# Editing a minibinder against a Calidithermus DUF4279 protein

The target is a DUF4279 domain-containing protein from Calidithermus, possibly just one domain of it. Its binding site consists of two strands and the helix that connects them.

Target sequence: MRVRAGLEVRLLKALDPERFSKVVGLWPTRARRKGEDGAETALWALETPWLEAPDPQDALRTLLEPLKAKAPLLAVLVEQKAVRVGFSCTVEAAGATSLELDPDALALLARLEAAVRLELRPAPAPDPLGRPLN

Starting 86-residue binder: GEEEVVDEEVVVVVVDEEVEEVTVVPPTGLFRTIVRRDADGNVSLFDELQLPPDAVKGQRASIEVRPDPDNPNILYIRYRRIRPKQ

In silico complex, binder last:
């Protein structure tokens, strides 16, 4: 099972990715200015590499932990409509998969009014033997 | 302690060979699921939750995706929000 987590911040009004990095003290793995490649809003994103992690929540926590100290500031920016925060978790696994959000994670995400997105990529189509020669 | 389910939604999605994309939104609007098949036939599922700011005190949440054991084109998606009892 492989897991990748992402923090995506859409930057509204006149806020650009470089200014946001200085404000939060974190540097993105991916950023896009408004209008770049047709983007409607600027984007600031911090993404993990692909991890061989057994628990998708652990990958998400890796992104949430540094944000705890910045939560009051981010909450102000959200209230001012200066940013919109989203978290994503992408899981590649065969069979059943789940994402658990413990109370501390859920409270932080709610404070930031964050969208939480889970992308599940199941294993490739079942063995061709599951479709017999007819 | 004991826990109780505050909110639970179960959605069944059928991804036929002809379907390239299907969007399912449960009546609550608390999440939606988009199932997408790429050109190689690989199926991806995108679940998005929108959390109410004040409804989550002390709660945890989970989203689970399970393929049907007999038919992998059928996916069960369960969202739960759980709080401890007093």
């Amino acid at each position: 099972m492989r897991v990748r987590a992402g923090l995506e911040v859409r930057l509204l009004k006149a806020l650009d990715p470089e200014r946001f990095s200085k404000v939060v003290g974190l540097w993105p793995t991916r950023a896009r200015r408004k209008g770049e490649d047709g983007a409607e809003t600027a984007l600031w994103a911090l993404e993990t590499p692909w991890l061989e992690a057994p628990d998708p929540q652990d990958a998400l926590r890796t992104l949430l932990e540094p944000l705890k100290a910045k939560a009051p500031l981010l909450a102000v920016l959200v209230e001012q409509k200066a940013v919109r925060v989203g978290f994503s978790c992408t899981v590649e696994a065969a069979g059943a998969t789940s994402l658990e959000l413990d109370p501390d994670a859920l409270a932080l995400l709610a404070r930031l009014e964050a969208a939480v997105r889970l992308e599940l990529r199941p294993a490739p189509a079942p063995d061709p033997l599951g479709r017999p020669l007819n | 302690g004991e826990e109780e389910v505050v909110d639970e939604e179960v959605v069944v999605v059928v991804v036929d060979e002809e379907v390239e994309e299907v969007t399912v939104v449960p009546p609550t609007g608390l999440f939606r699921t988009i199932v997408r098949r790429d050109a190689d036939g690989n199926v991806s599922l995108f679940d998005e939750l929108q959390l109410p700011p004040d409804a989550v005190k002390g709660q945890r949440a989970s989203i689970e995706v399970r393929p049907d054991p007999d038919n992998p084109n059928i996916l069960y998606i369960r969202y739960r929000r759980i709080r401890p009892k007093q």

Every residue numbered 95 or higher below is the target's, and all lower numbers are the binder's. Initially, the binder's strand 4 pairs with the target strand A115 to P122, and its strand 5 pairs with T97 to L101. The loop between them faces the helix carrying P103, L106 and A110.

All structures and outcomes here are computed, with the effect of each change inferred from a model's rating of the interface rather than measured. Each trial modifies the incumbent, meaning the best design so far.

## The end of strand 4

Trial 1 changes E to W at position 17, L to R at 49 and Q to N at 59. E17 has no lasting target contact, L49 packs and backbone-pairs with V116, and Q59 grazes the helix. Predicted binding is much weaker. R49 only brushes A114, and the binder's A61 loses its packing with L101 and L106. That loosening may explain the drop, but no single edit can be blamed.

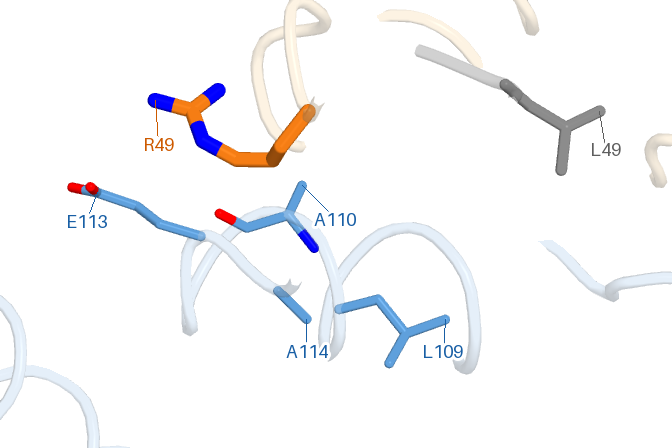
L to R at position 49 near target L109, A110, E113 and A114, with the old binder laid onto the new pose (old side chain gray, new orange, target blue). Dashes in these pictures mark polar contacts in a single prediction; the text goes by what most predictions agree on, which may be fewer bonds.

Trial 2 again changes L to R at position 49, beside V116, now with V to K at 43 and L to W at 45. V43 skims P122, and L45 shares a backbone hydrogen bond with L120. The set is predicted to be harmless, though no improvement. Both backbone pairings disappear, while the binder's S62 gains a hydrogen bond to E100, perhaps in compensation. So R49 is not always costly.

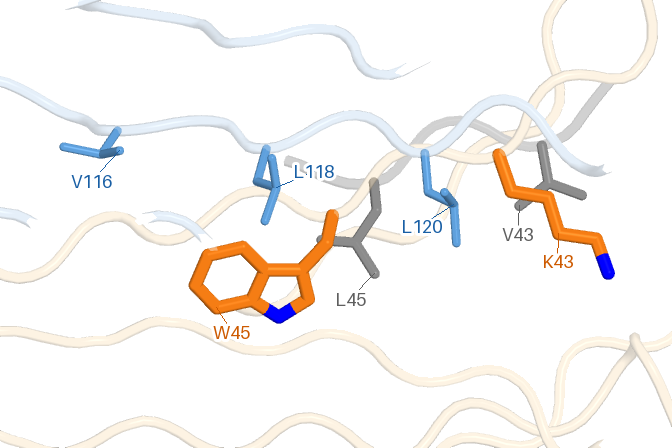
L to W at position 45 and V to K at 43 near target V116, L118 and L120, with the old binder laid onto the new pose.

Trial 3 swaps L to K at position 49, P to I at 53 and R to E at 66. The old residues lie against V116, lightly by A110 and E113, and against A96, respectively. The variant comes out behind in the prediction. It docks differently, with K49 off the target, I53 near L120 to P122, and E66 on A115. The edits may together disfavor the original arrangement.

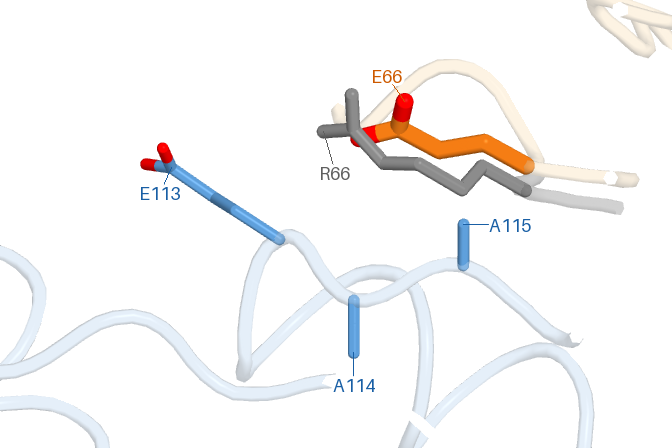
R to E at position 66 near target E113, A114 and A115, with the old binder laid onto the new pose.

## Strand 5 and the loop before it

Trial 4 introduces V to W at position 43, I to A at 63 and E to Y at 64. V43 is marginally in touch with P122, I63 pairs with L99 and packs against L118, and E64 rests on S98. This is expected to reduce affinity sharply. The model cannot place the binder reliably, so there are no new contacts to read. Losing isoleucine's hydrophobic bulk is one plausible cause.

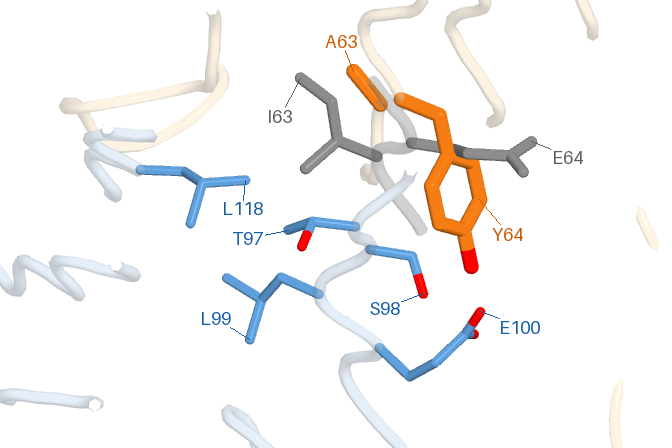
I to A at position 63 and E to Y at 64 near target S98, L99 and L118, with the variant laid onto the earlier design's pose.

Trial 5 makes E to Q at position 48, L to F at 51 and P to A at 67. E48 skirts A115 to R117, L51 touches L106 and V116, and P67 covers G95 and A96. Predicted binding is essentially unchanged, and the starting design remains the incumbent. Q48 settles on A115, F51 meets L101 and L106, and A67 hydrogen-bonds to the G95 backbone, using an amide hydrogen that proline lacks. The patch around L106 seems to accept either hydrophobic side chain.

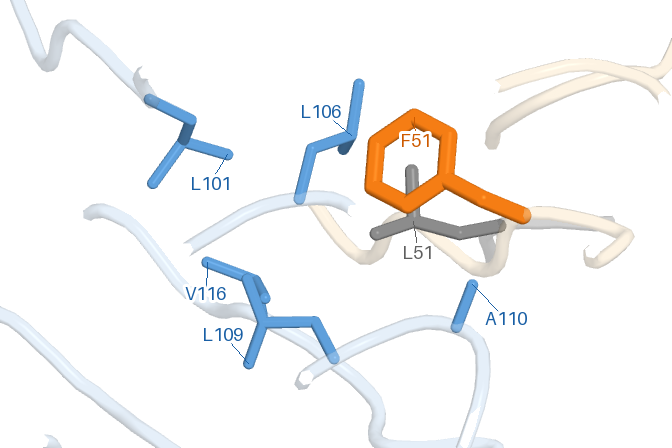
L to F at position 51 among target L101, L106, L109, A110 and V116.

## The middle of strand 4

Trial 6 changes F to E at position 46, D to L at 47 and E to Q at 64. F46 lies on E119, D47 pairs with the L118 backbone, and E64 sits on S98. The variant is predicted to bind more tightly and becomes the incumbent.

E46 now forms a salt bridge with R117, L47 and Q64 keep their predecessors' contacts, and S62 bonds to E100, although I63 stops packing on L118. All three edits make chemical sense. One complements a positive charge, one removes an acid from beside a leucine, and one removes an acid near E100. Their shares of the credit are unknown.

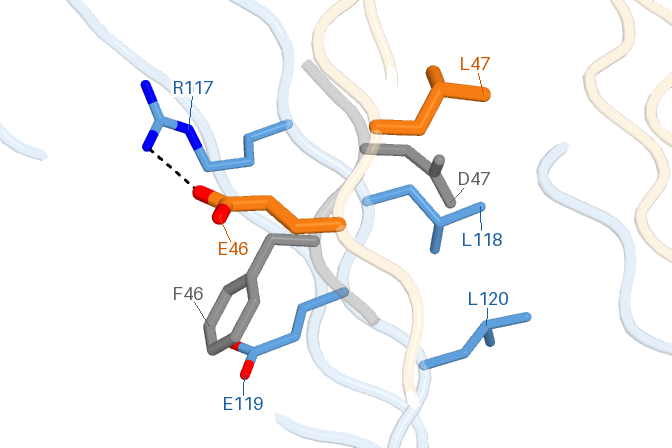
D to L at position 47 and F to E at 46 along target R117 to L120.

Trial 7 applies E to F at position 46, L to P at 47 and Q to E at 64, replacing the residues that meet R117, L118 and S98. Here predicted binding is weaker. F46 returns to E119, and P47 both pairs and packs with L118, but the R117 salt bridge and the bond from S62 to E100 are gone. This fits a role for the polar contacts, though proline's poor fit in strands could also matter.

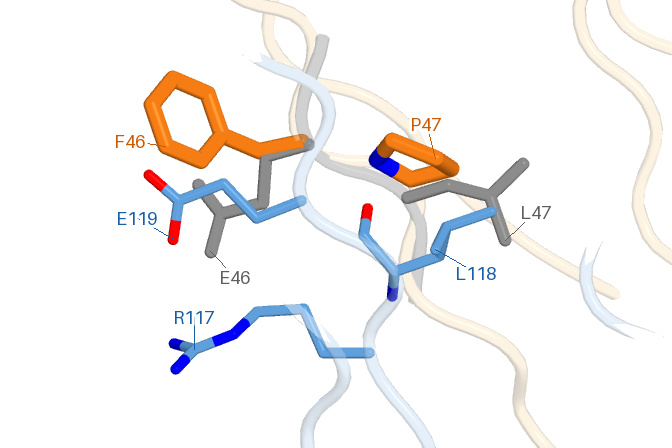
E to F at position 46 and L to P at 47 beside target R117, L118 and E119.

Trial 8 combines V to R at position 43, L to F at 47 and R to K at 66. Beforehand, V43 hardly reaches P122, L47 pairs with L118, and R66 leans on A96. This design comes out ahead in the prediction and takes over as incumbent.

Strand 4 slides along the target by two residues, so R43 pairs with L120, L45 with L118 and F47 with V116. E46 loses its salt bridge but packs on A115 and R117, L51 gains A110, and K66 stays on A96. The new register, or alignment of the strands, probably fits better, though the edit responsible is not isolated.

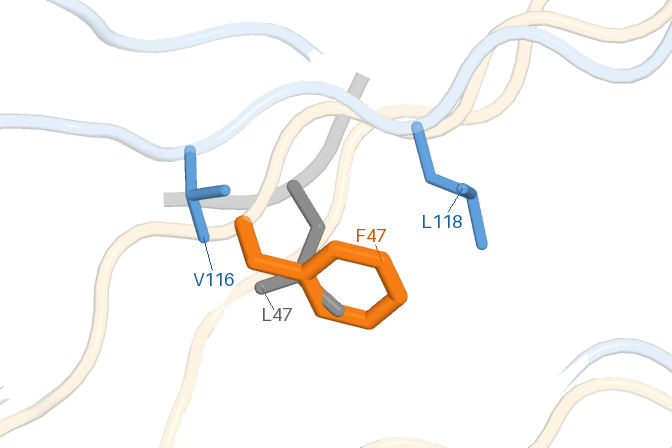
L to F at position 47 near target V116 and L118, with the old binder laid onto the new pose.

## The helix-facing loop and the neighboring strands

Trial 9 makes V to I at position 56, Q to N at 59 and K to R at 66. V56 and Q59 only brush the helix, while K66 contacts A96. The prediction comes out level, so the edits are not kept. The larger I56 reaches L106, and the other two behave as before, as one might expect from such conservative swaps.

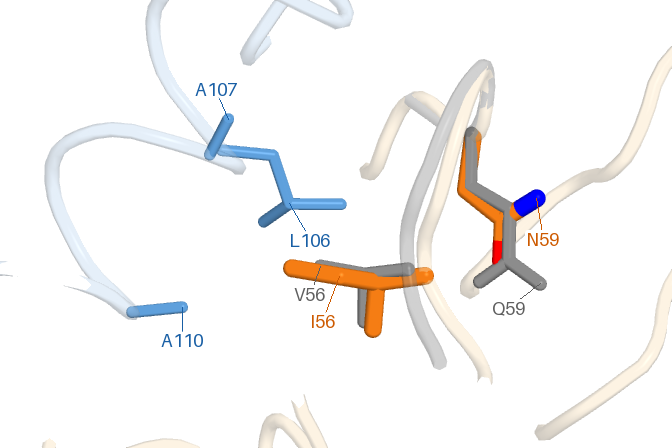
V to I at position 56 and Q to N at 59 by target L106, A107 and A110.

Trial 10 brings S to Q at position 44, F to V at 47 and G to F at 58. S44 grazes R117 to E119, F47 pairs with V116, and G58 just meets P103. The combination is predicted to be harmful. V47 loses the pairing, and Q44 and F58 make only faint contact. The binder also loses the salt bridge from R60 to E100 and the packing of A61 on L101. Valine may be too small to hold the strand in place, or the loop may need glycine's flexibility.

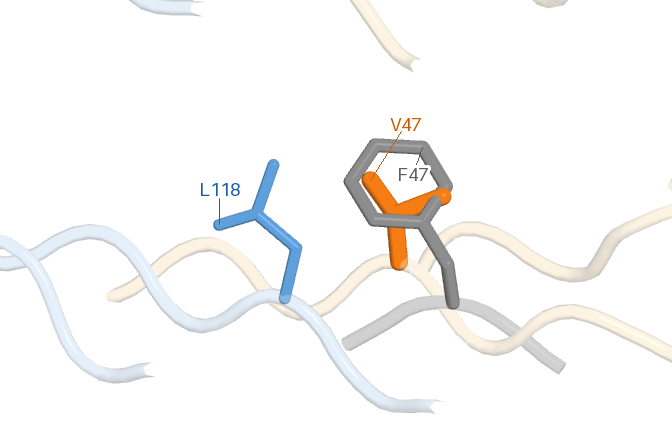
F to V at position 47 near target L118, with the old binder laid onto the new pose.

Trial 11 changes L to A at position 45, G to K at 58 and Q to V at 59. L45 pairs with L118 and packs against L120, while the loop residues skim the helix. The variant falls far behind in the prediction. Strand 4 slips back to its earlier register, with A45 opposite L120 and F47 opposite L118, and the loop gains nothing. Leucine's packing on L120 may have helped secure the shifted strand.

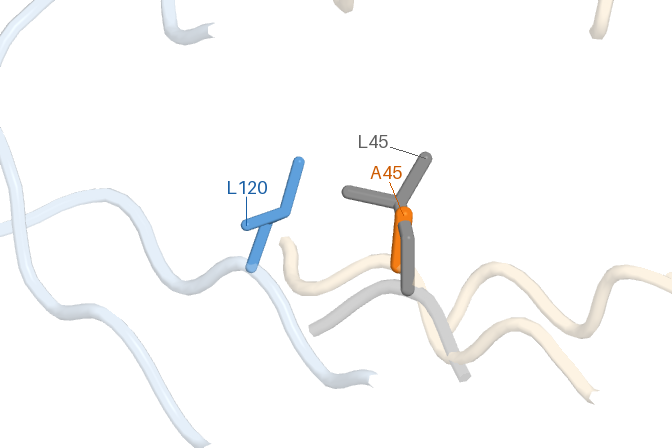
L to A at position 45 near target L120, with the old binder laid onto the new pose.

Trial 12 has N to S at position 42, F to V at 47 and G to W at 58. The outgoing residues meet R121, V116 and, faintly, P103. The result is predicted to bind more weakly. S42 leaves the target and the earlier register returns, putting V47 opposite L118. W58 packs on L106 and E46 regains its salt bridge, evidently without making up the loss. Both trials with V47 also replace G58, so those effects cannot be separated.

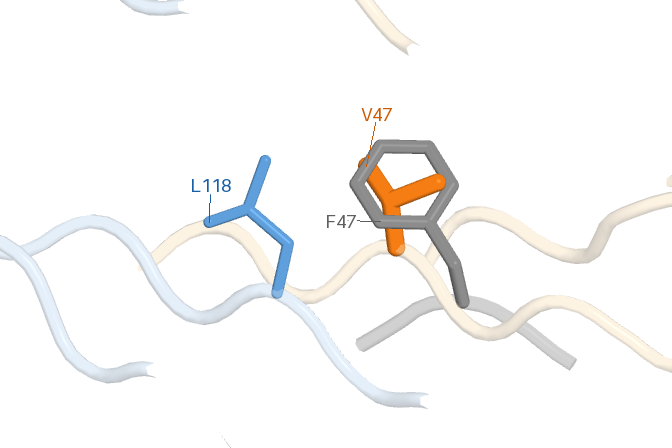
F to V at position 47 beside target L118, with the old binder laid onto the new pose.

Trial 13 makes N to D at position 42, Q to M at 59 and S to A at 62. N42 rests on R121, Q59 lightly touches the helix, and S62 hydrogen-bonds to E100. Predicted binding is far weaker. D42 moves to P122, M59 remains peripheral, and strand 4 slips back again. Alanine has no hydroxyl to offer E100, which probably adds to the cost.

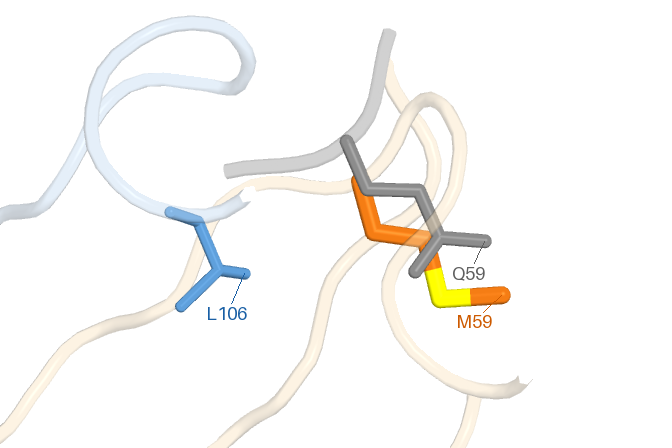
Q to M at position 59 near target L106.

## The middle of strand 5

Trial 14 changes Q to T at position 59, Q to D at 64 and K to R at 66, which sit by the helix, S98 and A96, respectively. These edits are expected to reduce affinity. T59 and R66 keep similar contacts, while D64 hydrogen-bonds to S98 but brings a negative charge close to E100. Repulsion is a likely reason, consistent with trial 7, which also puts an acid here.

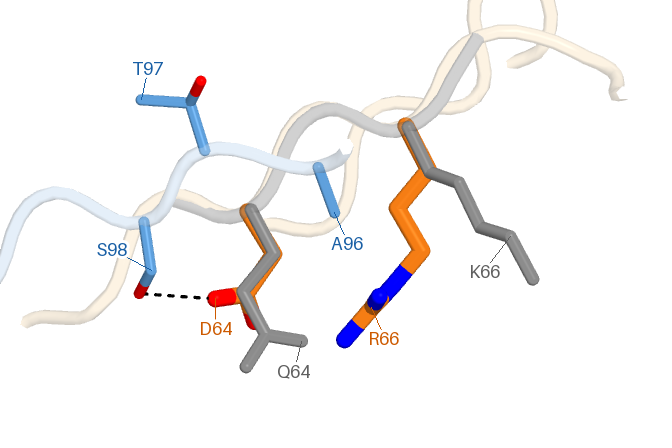
Q to D at position 64 and K to R at 66 along target A96, T97 and S98.

Trial 15 introduces A to H at position 61, S to N at 62 and Q to Y at 64. A61 pairs with L101 and nestles against L101 and L106, S62 bonds to E100, and Q64 lies on S98. The set is predicted to be very harmful. H61 keeps the backbone bond but loses the L101 packing, N62 turns to S98, Y64 spreads over A96 and S98, and strand 4 reverts to its earlier register. Histidine may be too bulky and polar for the spot between the leucines.

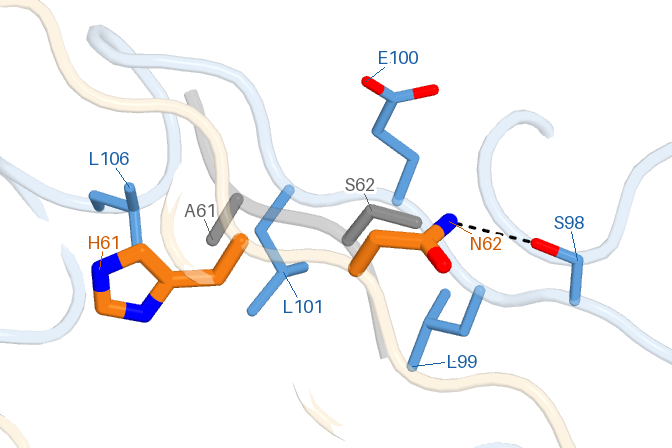
A to H at position 61 and S to N at 62 by target S98, E100, L101 and L106.

Trial 16 applies S to G at position 44, A to R at 61 and K to R at 66. S44 brushes R117 to E119, A61 is tucked against L101 and L106, and K66 touches A96. The variant comes out far behind in the prediction. Like histidine, R61 loses the L101 packing, and R43 no longer pairs with L120. G44 hardly touches the target, and R66 stays on A96. Crowding at 61 fits both trials, though glycine could also destabilize strand 4.

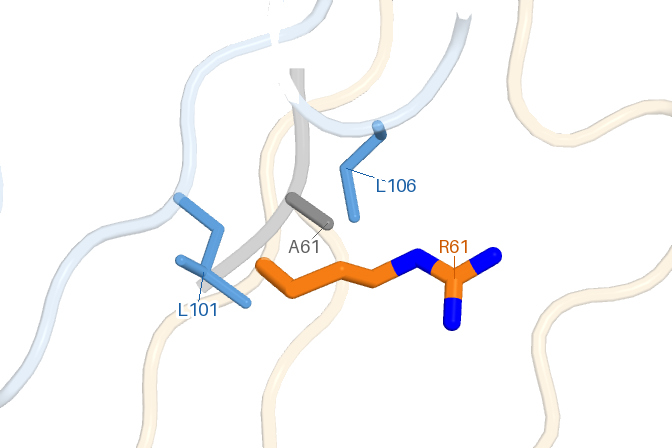
A to R at position 61 next to target L101 and L106.

## The whole interface

The best design is the one from trial 8. It differs from the start by V to R at position 43, F to E at 46, D to F at 47, E to Q at 64 and R to K at 66. It is predicted to bind much more tightly than the starting design, with a confidently modelled interface.

Final sequence: GEEEVVDEEVVVVVVDEEVEEVTVVPPTGLFRTIVRRDADGNRSLEFELQLPPDAVKGQRASIQVKPDPDNPNILYIRYRRIRPKQ

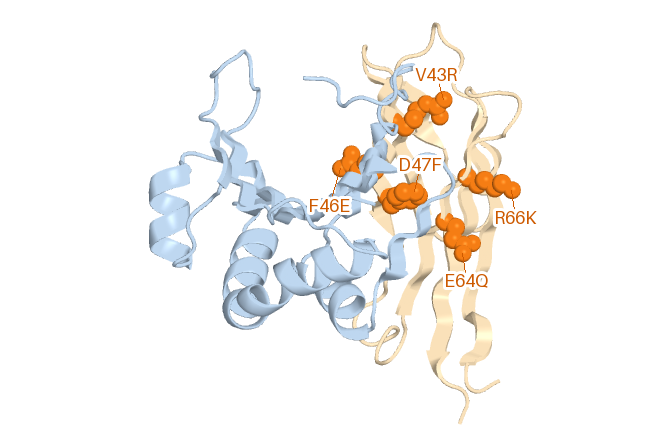
The final complex, with the target pale blue, the binder pale orange and the side chains that differ from the start as orange spheres.

## What this target wants from a binder

The predictions favor backbone pairing with both target strands. Binder positions 61, 63 and 65 pair with L101, L99 and T97, while 43, 45 and 47 pair with L120, L118 and V116.

They also favor hydrophobic side chains toward the target's leucines: leucine at 45, valine at 65, a small alanine at 61, and leucine or possibly phenylalanine at 51. Phenylalanine at 47 and isoleucine at 63 are worth keeping. Around E100, the preferred set is arginine at 60 for a salt bridge, serine at 62 for a hydrogen bond and neutral glutamine at 64. Glutamate at 46 sits near R117, although the best design has no salt bridge there.

The predictions argue against large polar residues at 61, acids at 64, smaller side chains at 45, 47 or 63, and losing the serine at 62 or the glycine at 58. Since every trial bundles several edits, treat these position-by-position preferences as inferences.